# Greasy strand, charged rim: designing a binder for an aspartic peptidase domain

How does a small protein hold a surface that is oily in one place and strongly positive right beside it? That is the problem posed by this target, an aspartic peptidase DDI1-type domain-containing protein from the mussel *Dreissena polymorpha*. The site offers a strand rich in leucine and valine, a cluster of lysine and arginine next to it, and a helix that adds a few more nonpolar side chains. Oily surface calls for nonpolar or aromatic partners, while the positive cluster calls for acids, or for flat rings that can lie against the long lysine chains.

Target sequence: MTPKEEGQSVVICQVRSDSMFRIHVTLGDGLVVQAVIDTAAEVTLVSDRVFKKIPGDIPVLEHVSVMTAGRDLCMKGAIVGPVKIEIGGQTFTEKVCVAQIEDSMLLGLDFMRKHGIKIDIPRSTISIRDTVVSMSEEVVSDCLRVA

The binder is a minibinder of 77 residues.

Starting design: PSEEERLFQEMKRMFRLHAKALRRKGNRVEILGIFRGYIVILWDGEYYLVLFRKDKKGDWNFINIEITKKQAERLLQ

The two are predicted to dock like this:
Amino acid sequence: MTPKEEGQSVVICQVRSDSMFRIHVTLGDGLVVQAVIDTAAEVTLVSDRVFKKIPGDIPVLEHVSVMTAGRDLCMKGAIVGPVKIEIGGQTFTEKVCVAQIEDSMLLGLDFMRKHGIKIDIPRSTISIRDTVVSMSEEVVSDCLRVA
Amino acid sequence: PSEEERLFQEMKRMFRLHAKALRRKGNRVEILGIFRGYIVILWDGEYYLVLFRKDKKGDWNFINIEITKKQAERLLQ
Repeated sequence: MTPKEEGQSVVICQVRSDSMFRIHVTLGDGLVVQAVIDTAAEVTLVSDRVFKKIPGDIPVLEHVSVMTAGRDLCMKGAIVGPVKIEIGGQTFTEKVCVAQIEDSMLLGLDFMRKHGIKIDIPRSTISIRDTVVSMSEEVVSDCLRVA
Repeated sequence: PSEEERLFQEMKRMFRLHAKALRRKGNRVEILGIFRGYIVILWDGEYYLVLFRKDKKGDWNFINIEITKKQAERLLQ
């Protein structure tokens, strides 16, 4: 009954897609994805599909096993970076974990702790470096009213 | 010609180069519609809204914004 099949390095995440708050995140130059604000993810993850779309050659630094909480399954992943990340006009350079997750990106506790992110649930916002960014439970429809 | 019309023609010209660049990584890109303000594509199974905008340096560039299938369908109507 042991589903563990991968190596000894472990990255723990909860992969959730329903009823979660999301923000727009720009990766590299000009790739904007929806990132789930995921306090249950210890590390920030980017899907393998999105990773292939990020401009430039981003080095793989380390191969890891990713343990998906609530499923008792491991999957292969990799720590990559540096990756340019832009949120609310603020630019960051980070290592992230790439894995075959369903969401495009999970913004995890590592990033939130490092940058002092505050989450305001009643207002559906996060604050980062004195900038307030709105979250949504779906792709922001206002982006579709392009003149 | 209007400024808007000049921009639209420039966008179309540059978009062909942009699409080629997106495909160079072995990615599959299908152009679903080119409109006067945006382009809708299917890029390796996911839908994107493509905008032509000035960056912080004042240069015109494409921004690729992930959207849902429902949003893409609405934009293509």

The structures and the outcomes here are all computed; no affinity has been measured, and whether any of these designs really binds is unknown.

In the starting model, binder Trp43 and Tyr48 pack on target Leu31 and Lys53, and binder Glu46 forms salt bridges with target Arg49 and Lys53. Binder Asn64 and Glu66 pair backbone to backbone with the target strand around Val32. Binder Gln71, on a helix, reaches target Val139 and Leu144. Each trial below makes one substitution in the working design, which is the best design so far.

## Trial 1: Asp44 to Glu

Does a longer acid help in the loop beside the target's lysines?

Prediction: binding is unchanged, and the working design stays as it was. Asp44 only grazes target Lys52 and Lys53, whereas Glu44 packs on both and forms a salt bridge with Lys52. The backbone of binder Gly26 also gains a hydrogen bond to Lys52. Both side chains are acidic, which may be why the exchange is tolerated, but the extra contacts bring no computed gain.

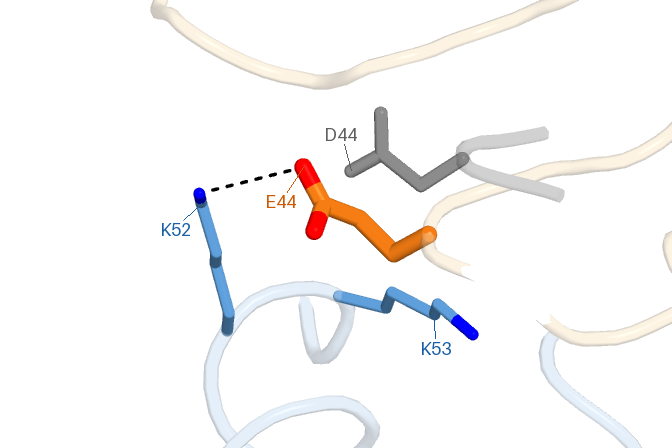
Asp44 to Glu in close-up, with the old side chain gray, the new one orange, and target Lys52 and Lys53 blue. The close-ups each come from a single predicted structure, whose polar contacts are dashed; the text goes by what most predictions agree on, which may be fewer bonds.

## Trial 2: Arg36 to Tyr

Can a loop arginine give way to an aromatic residue?

Prediction: the substitution is strongly damaging, and it is not carried forward. Arg36 has no steady contact with the target, and with Tyr36 the model no longer settles on a reliable way of binding. The contacts therefore don't explain the loss. The residue may matter to the binder itself, but that remains a guess.

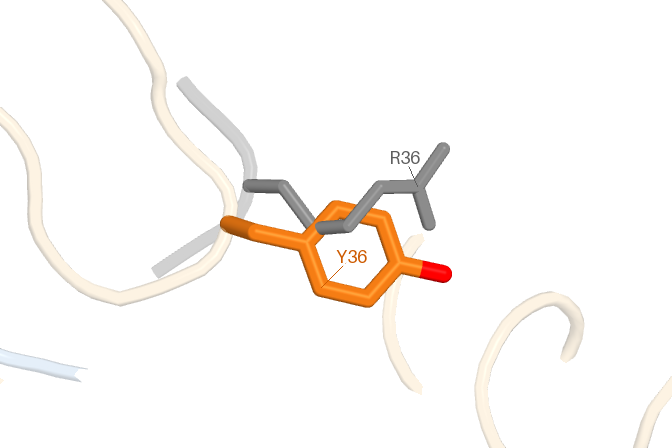
Arg36 to Tyr, with the variant laid onto the earlier design's pose and no target residue close enough to be drawn.

## Trial 3: Leu51 to Phe

Would a larger nonpolar side chain suit strand 3 at this point?

Prediction: computed binding goes down, so Leu51 stays. Leu51 packs on target Val146, and Phe51 makes no steady contact with the target at all. Both residues are nonpolar, so the likelier problem is the size or shape of the ring, which seems not to fit where leucine does.

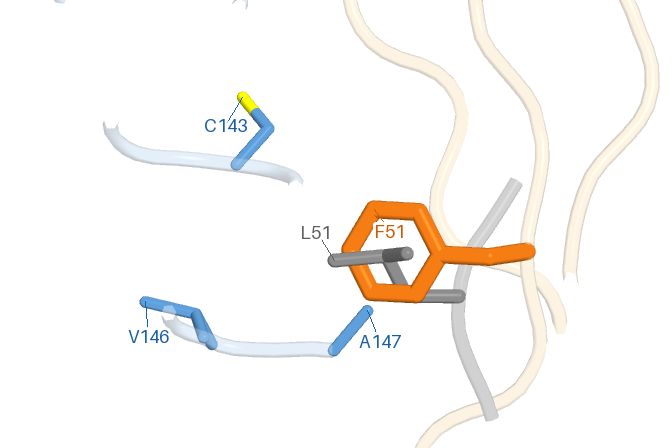
Leu51 to Phe in close-up, with target Cys143, Val146 and Ala147.

## Trial 4: Gln71 to His

Can histidine stand in for glutamine on the binder's second helix?

Prediction: this is expected to reduce affinity sharply, and the working design keeps Gln71. The glutamine side chain hydrogen-bonds to the backbone of target Val139 and packs on target Leu144. With His71 there is no dependable model of the complex, so no replacement contacts can be read. Histidine is also polar, so polarity alone is evidently not enough here; its different shape may be what fails.

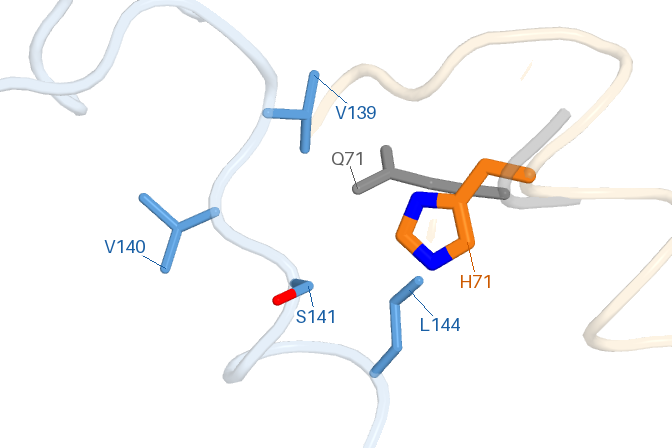
Gln71 to His, with the variant laid onto the earlier design's pose beside target Val139, Val140, Ser141 and Leu144.

## Trial 5: Asn27 to Phe

What does an aromatic ring do in the loop after the first helix?

Prediction: the substitution is advantageous, and Phe27 enters the working design. Asn27 hardly meets target Lys52, while Phe27 packs on both Lys52 and Lys53. A plausible reason is that a flat ring covers the long lysine side chains better than a small polar group can. Elsewhere, binder Tyr38 now packs on target Leu144, and binder Tyr48 loses its hydrogen bond to Lys53.

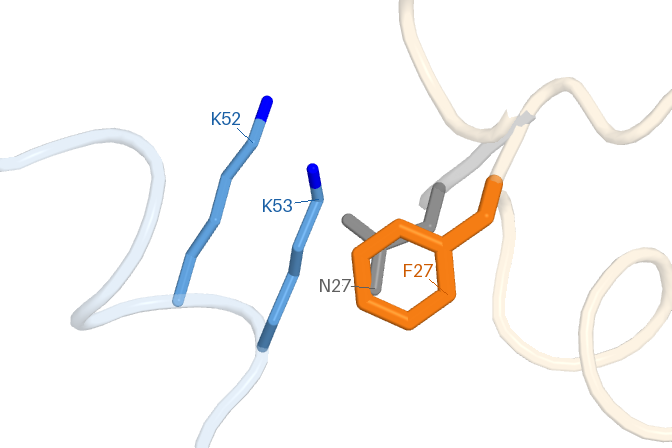
Asn27 to Phe in close-up, with target Lys52 and Lys53.

## Trial 6: Asn64 to Phe

Can strand 4 carry a large aromatic residue where it pairs with the target?

Prediction: computed binding goes up again, and Phe64 joins Phe27 in the working design. The backbone hydrogen bonds to target Gly30 and Val32 are the same before and after, as they don't depend on the side chain. Around them, Tyr48 regains its hydrogen bond to Lys53, while Tyr38 loses its packing on Leu144 and Glu46 its packing on Arg49. This mixed picture doesn't account for the gain.

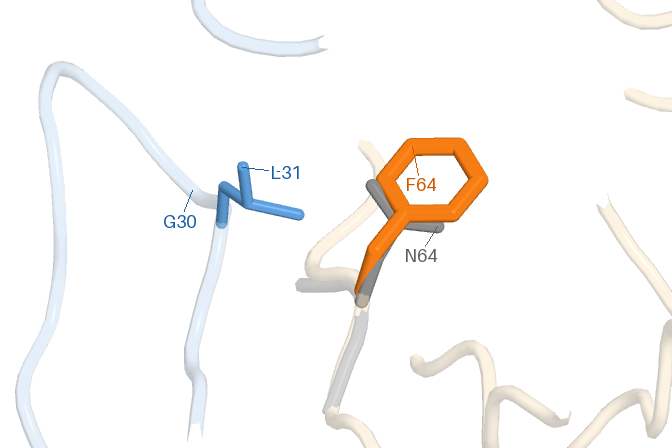
Asn64 to Phe in close-up, with target Gly30 and Leu31.

## Trial 7: Arg74 to His

Does the charge on the second helix matter at position 74?

Prediction: the change is tolerated, with no real difference in either direction, and Arg74 is kept. Neither Arg74 nor His74 makes a steady contact with the target. That fits a position at the margin of the interface, where the choice of side chain has little to act on.

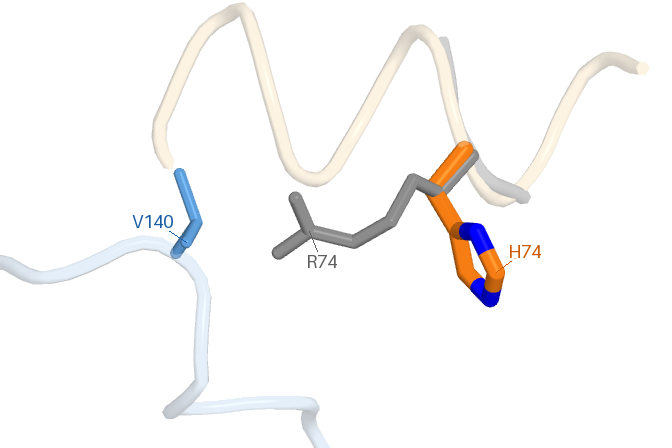
Arg74 to His in close-up, with target Val140.

## Trial 8: Leu49 to Asn

What if a nonpolar residue on strand 3 becomes polar?

Prediction: binding holds level, and the working design keeps Leu49. Leu49 packs on target Val146, and Asn49 has no steady contact. Losing that packing costs nothing in the computation, which suggests that this particular contact contributes little.

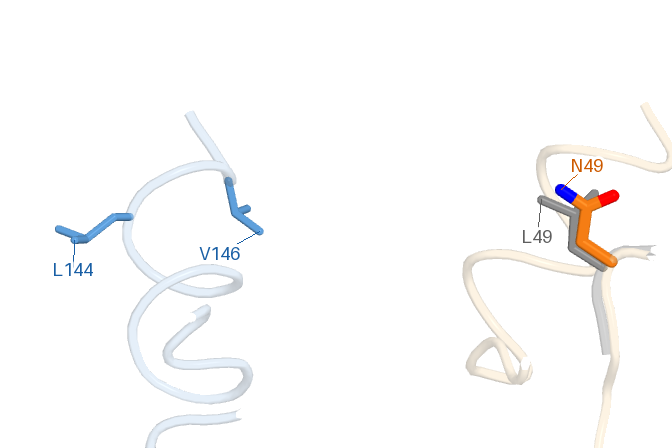
Leu49 to Asn in close-up, with target Leu144 and Val146.

## Trial 9: Trp43 to Glu

Next to a lysine, could an acid replace the tryptophan on strand 2?

Prediction: this is severely damaging, and Trp43 remains. Trp43 packs on target Lys53, and its backbone hydrogen-bonds to the same residue. With Glu43 no trustworthy binding arrangement emerges. Opposite charge might look attractive here, yet it doesn't make up for the tryptophan, probably because a small acid cannot replace so much aromatic surface.

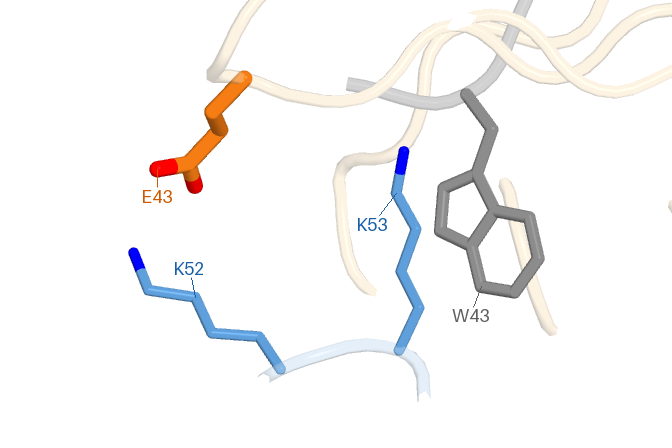
Trp43 to Glu, with the variant laid onto the earlier design's pose beside target Lys52 and Lys53.

## Trial 10: Glu46 to Lys

What follows from reversing the charge at position 46 on strand 3?

Prediction: the reversal is predicted to diminish binding greatly, and Glu46 stays in place. Glu46 forms salt bridges with target Arg49 and Lys53. Lys46 would put a third positive charge beside those two, and like charges repel, which is a likely reason that the model finds no convincing pose.

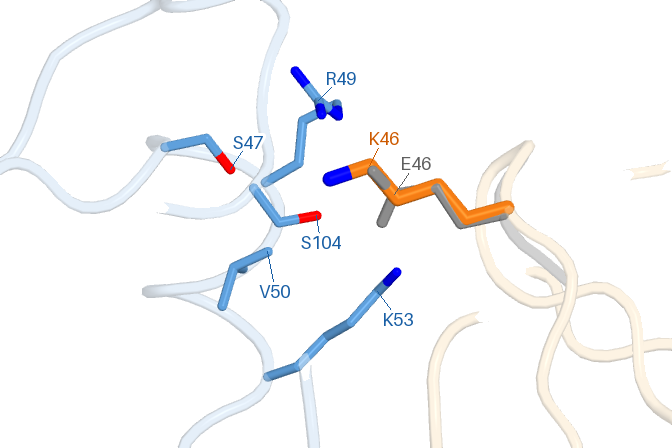
Glu46 to Lys, with the variant laid onto the earlier design's pose beside target Ser47, Arg49, Val50, Lys53 and Ser104.

## Trial 11: Ile65 to Leu

Does it matter which branched nonpolar residue sits at position 65 on strand 4?

Prediction: hardly at all; the two come out level, and Ile65 is retained. Ile65 packs on target Val32, while Leu65 packs on Val32 and also on Cys143. The two side chains are equally nonpolar and alike in size, which fits the even result. The added contact earns nothing visible.

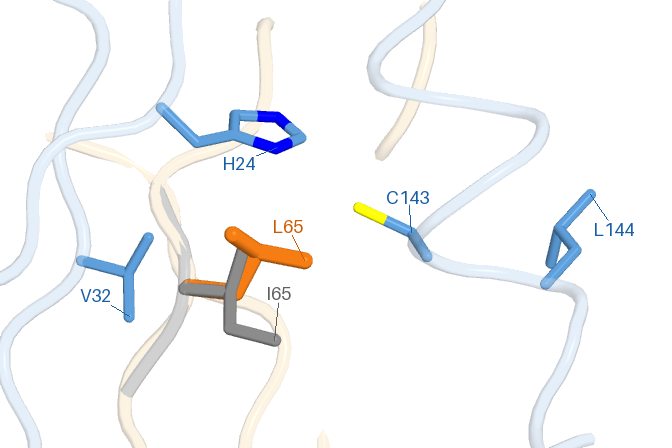
Ile65 to Leu in close-up, with target His24, Val32, Cys143 and Leu144.

## Trial 12: Phe62 to Gln

Can the phenylalanine near the start of strand 4 become polar?

Prediction: binding is reduced, and Phe62 is kept. Both Phe62 and Gln62 come only marginally near target Gly30, so the contacts give no reason for the drop. Phe62 may do its work within the binder, though nothing here shows that directly.

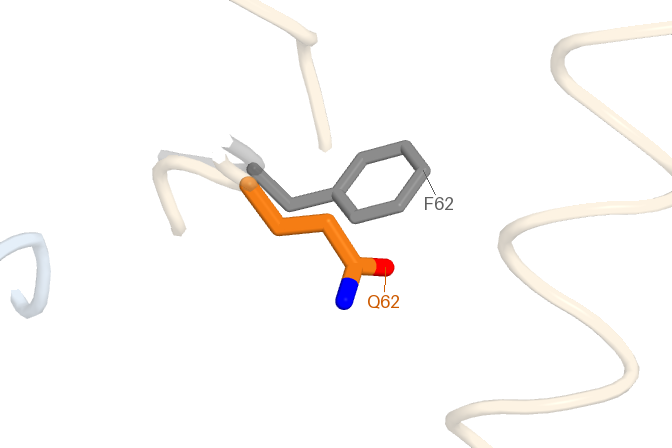
Phe62 to Gln in close-up, with no target residue close enough to be drawn.

## Trial 13: Phe64 to Met

Is the ring at position 64 needed, or will a flexible nonpolar chain do?

Prediction: methionine is expected to reduce affinity, so Phe64 stays. The backbone hydrogen bonds to target Gly30 and Val32 persist unchanged. Since methionine is nonpolar too, the aromatic ring itself may be what is favored, although the listed contacts don't reveal how it helps.

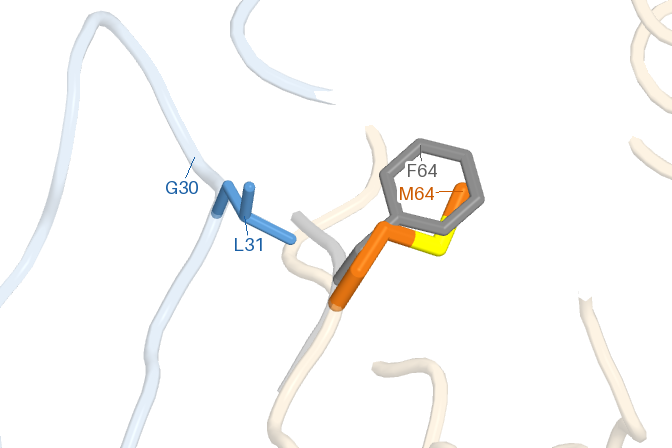
Phe64 to Met in close-up, with target Gly30 and Leu31.

## Trial 14: Tyr48 to Phe

How much is the hydroxyl group of Tyr48 worth?

Prediction: very little, as binding is essentially unchanged; the working design keeps Tyr48. Both residues pack on target Leu31 and Lys53. Phe48 gives up the tyrosine's hydrogen bond to Lys53, and the backbone hydrogen bond from Trp43 to Lys53 disappears as well. The shared ring seems to matter more than the hydroxyl.

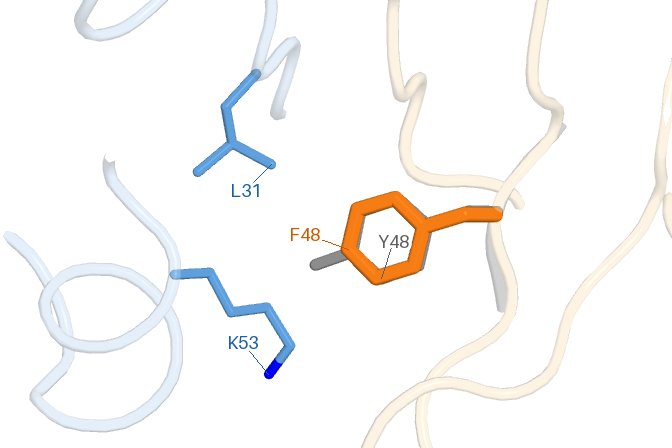
Tyr48 to Phe in close-up, with target Leu31 and Lys53.

## Trial 15: Phe27 to Tyr

Does adding a hydroxyl to Phe27 help it among the lysines?

Prediction: computed binding goes down, and Phe27 is retained. Phe27 packs on target Lys52 and Lys53. Tyr27 gains a side-chain hydrogen bond to the backbone of Lys52 but packs on Lys52 alone. The new polar contact apparently doesn't repay the lost packing on Lys53.

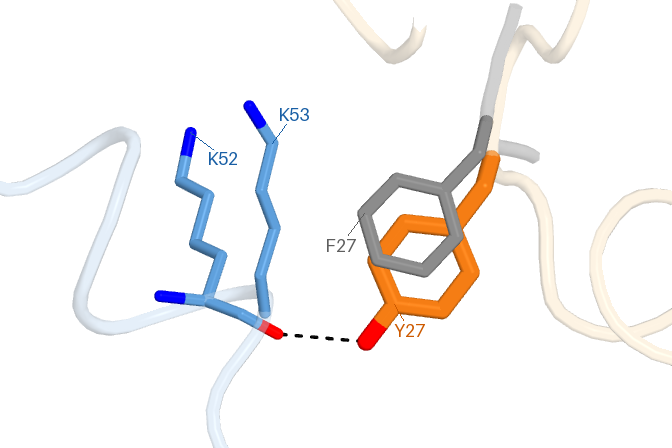
Phe27 to Tyr in close-up, with target Lys52 and Lys53.

## Trial 16: Tyr48 to Trp

What does a still larger aromatic residue do at position 48?

Prediction: it is predicted to boost binding, and Trp48 becomes part of the working design. Tyr48 packs on target Leu31 and Lys53 and hydrogen-bonds to Lys53. Trp48 gives up that bond but packs on Leu31, Val33 and Lys53. Trp43 also gains packing on Leu31 while losing its backbone hydrogen bond to Lys53. The broader ring system probably covers more of the oily strand.

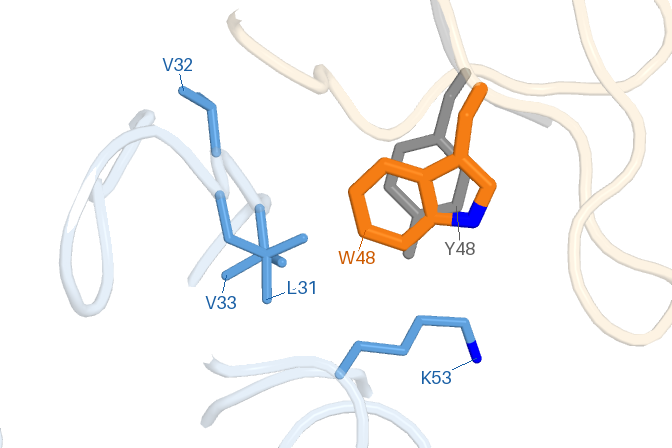
Tyr48 to Trp in close-up, with target Leu31, Val32, Val33 and Lys53.

## Trial 17: Phe64 to Leu

Could a compact nonpolar residue serve at position 64?

Prediction: predicted binding is reduced, and Phe64 holds its place. As with methionine, the backbone hydrogen bonds to target Gly30 and Val32 survive, so they cannot explain the loss. Leucine is nonpolar but has no ring, which again hints that aromaticity counts here.

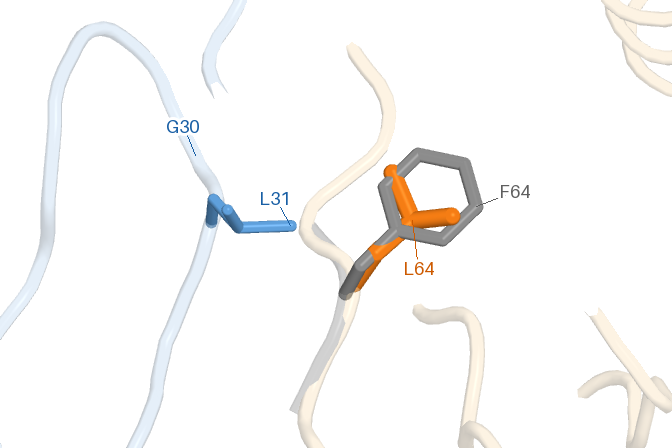
Phe64 to Leu in close-up, with target Gly30 and Leu31.

## The final design

The best design overall carries Asn27 to Phe, Asn64 to Phe and Tyr48 to Trp. Its computed binding is far above that of the starting design, and the model of its interface is a confident one.

Final design: PSEEERLFQEMKRMFRLHAKALRRKGFRVEILGIFRGYIVILWDGEYWLVLFRKDKKGDWNFIFIEITKKQAERLLQ

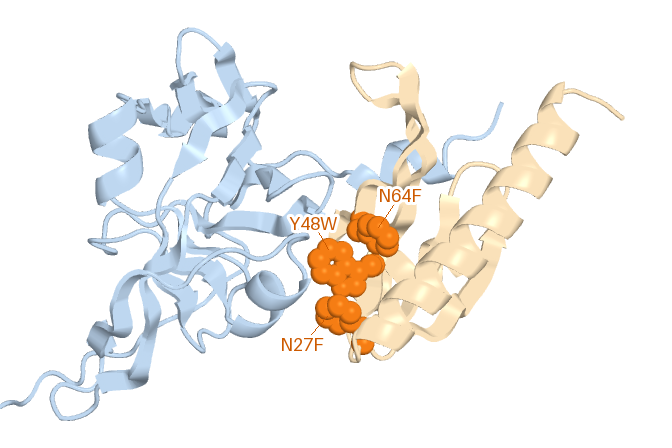
The whole final complex, with the target pale blue, the binder pale orange, and the side chains that differ from the start shown as orange spheres.

## What this target wants from a binder

The predictions favor aromatic surface over the lysines and the oily strand. Position 27 does best with Phe, which packs on target Lys52 and Lys53; Asn and Tyr both score lower. Position 48 favors Trp, against target Leu31, Val33 and Lys53, with Tyr and Phe level behind it. Position 43 should stay Trp, since an acid there is predicted to be ruinous.

The positive cluster wants acid at position 46, where Glu meets target Arg49 and Lys53 and a lysine is to be avoided. At position 44, Asp and Glu serve equally well.

Along the paired strand, position 64 favors Phe over Asn, Met and Leu, for reasons the contacts leave open. Position 65 accepts Ile or Leu against target Val32. Glu66 bonds with target Val32, Gln34 and Ser104 in the final model, but no substitution tests it.

On the second helix, Gln71 is best left alone, at least in preference to His, while position 74 is tolerant. On strand 3, Leu51 is favored over Phe, whereas position 49 accepts even Asn. Arg36 and Phe62 deserve caution: they scarcely meet the target, yet the changes tried there are predicted to do harm.

The broader lesson is that an added contact is not always a gain. New hydrogen bonds or salt bridges at positions 27 and 44 bring no predicted benefit, while well-placed rings at 27 and 48 do.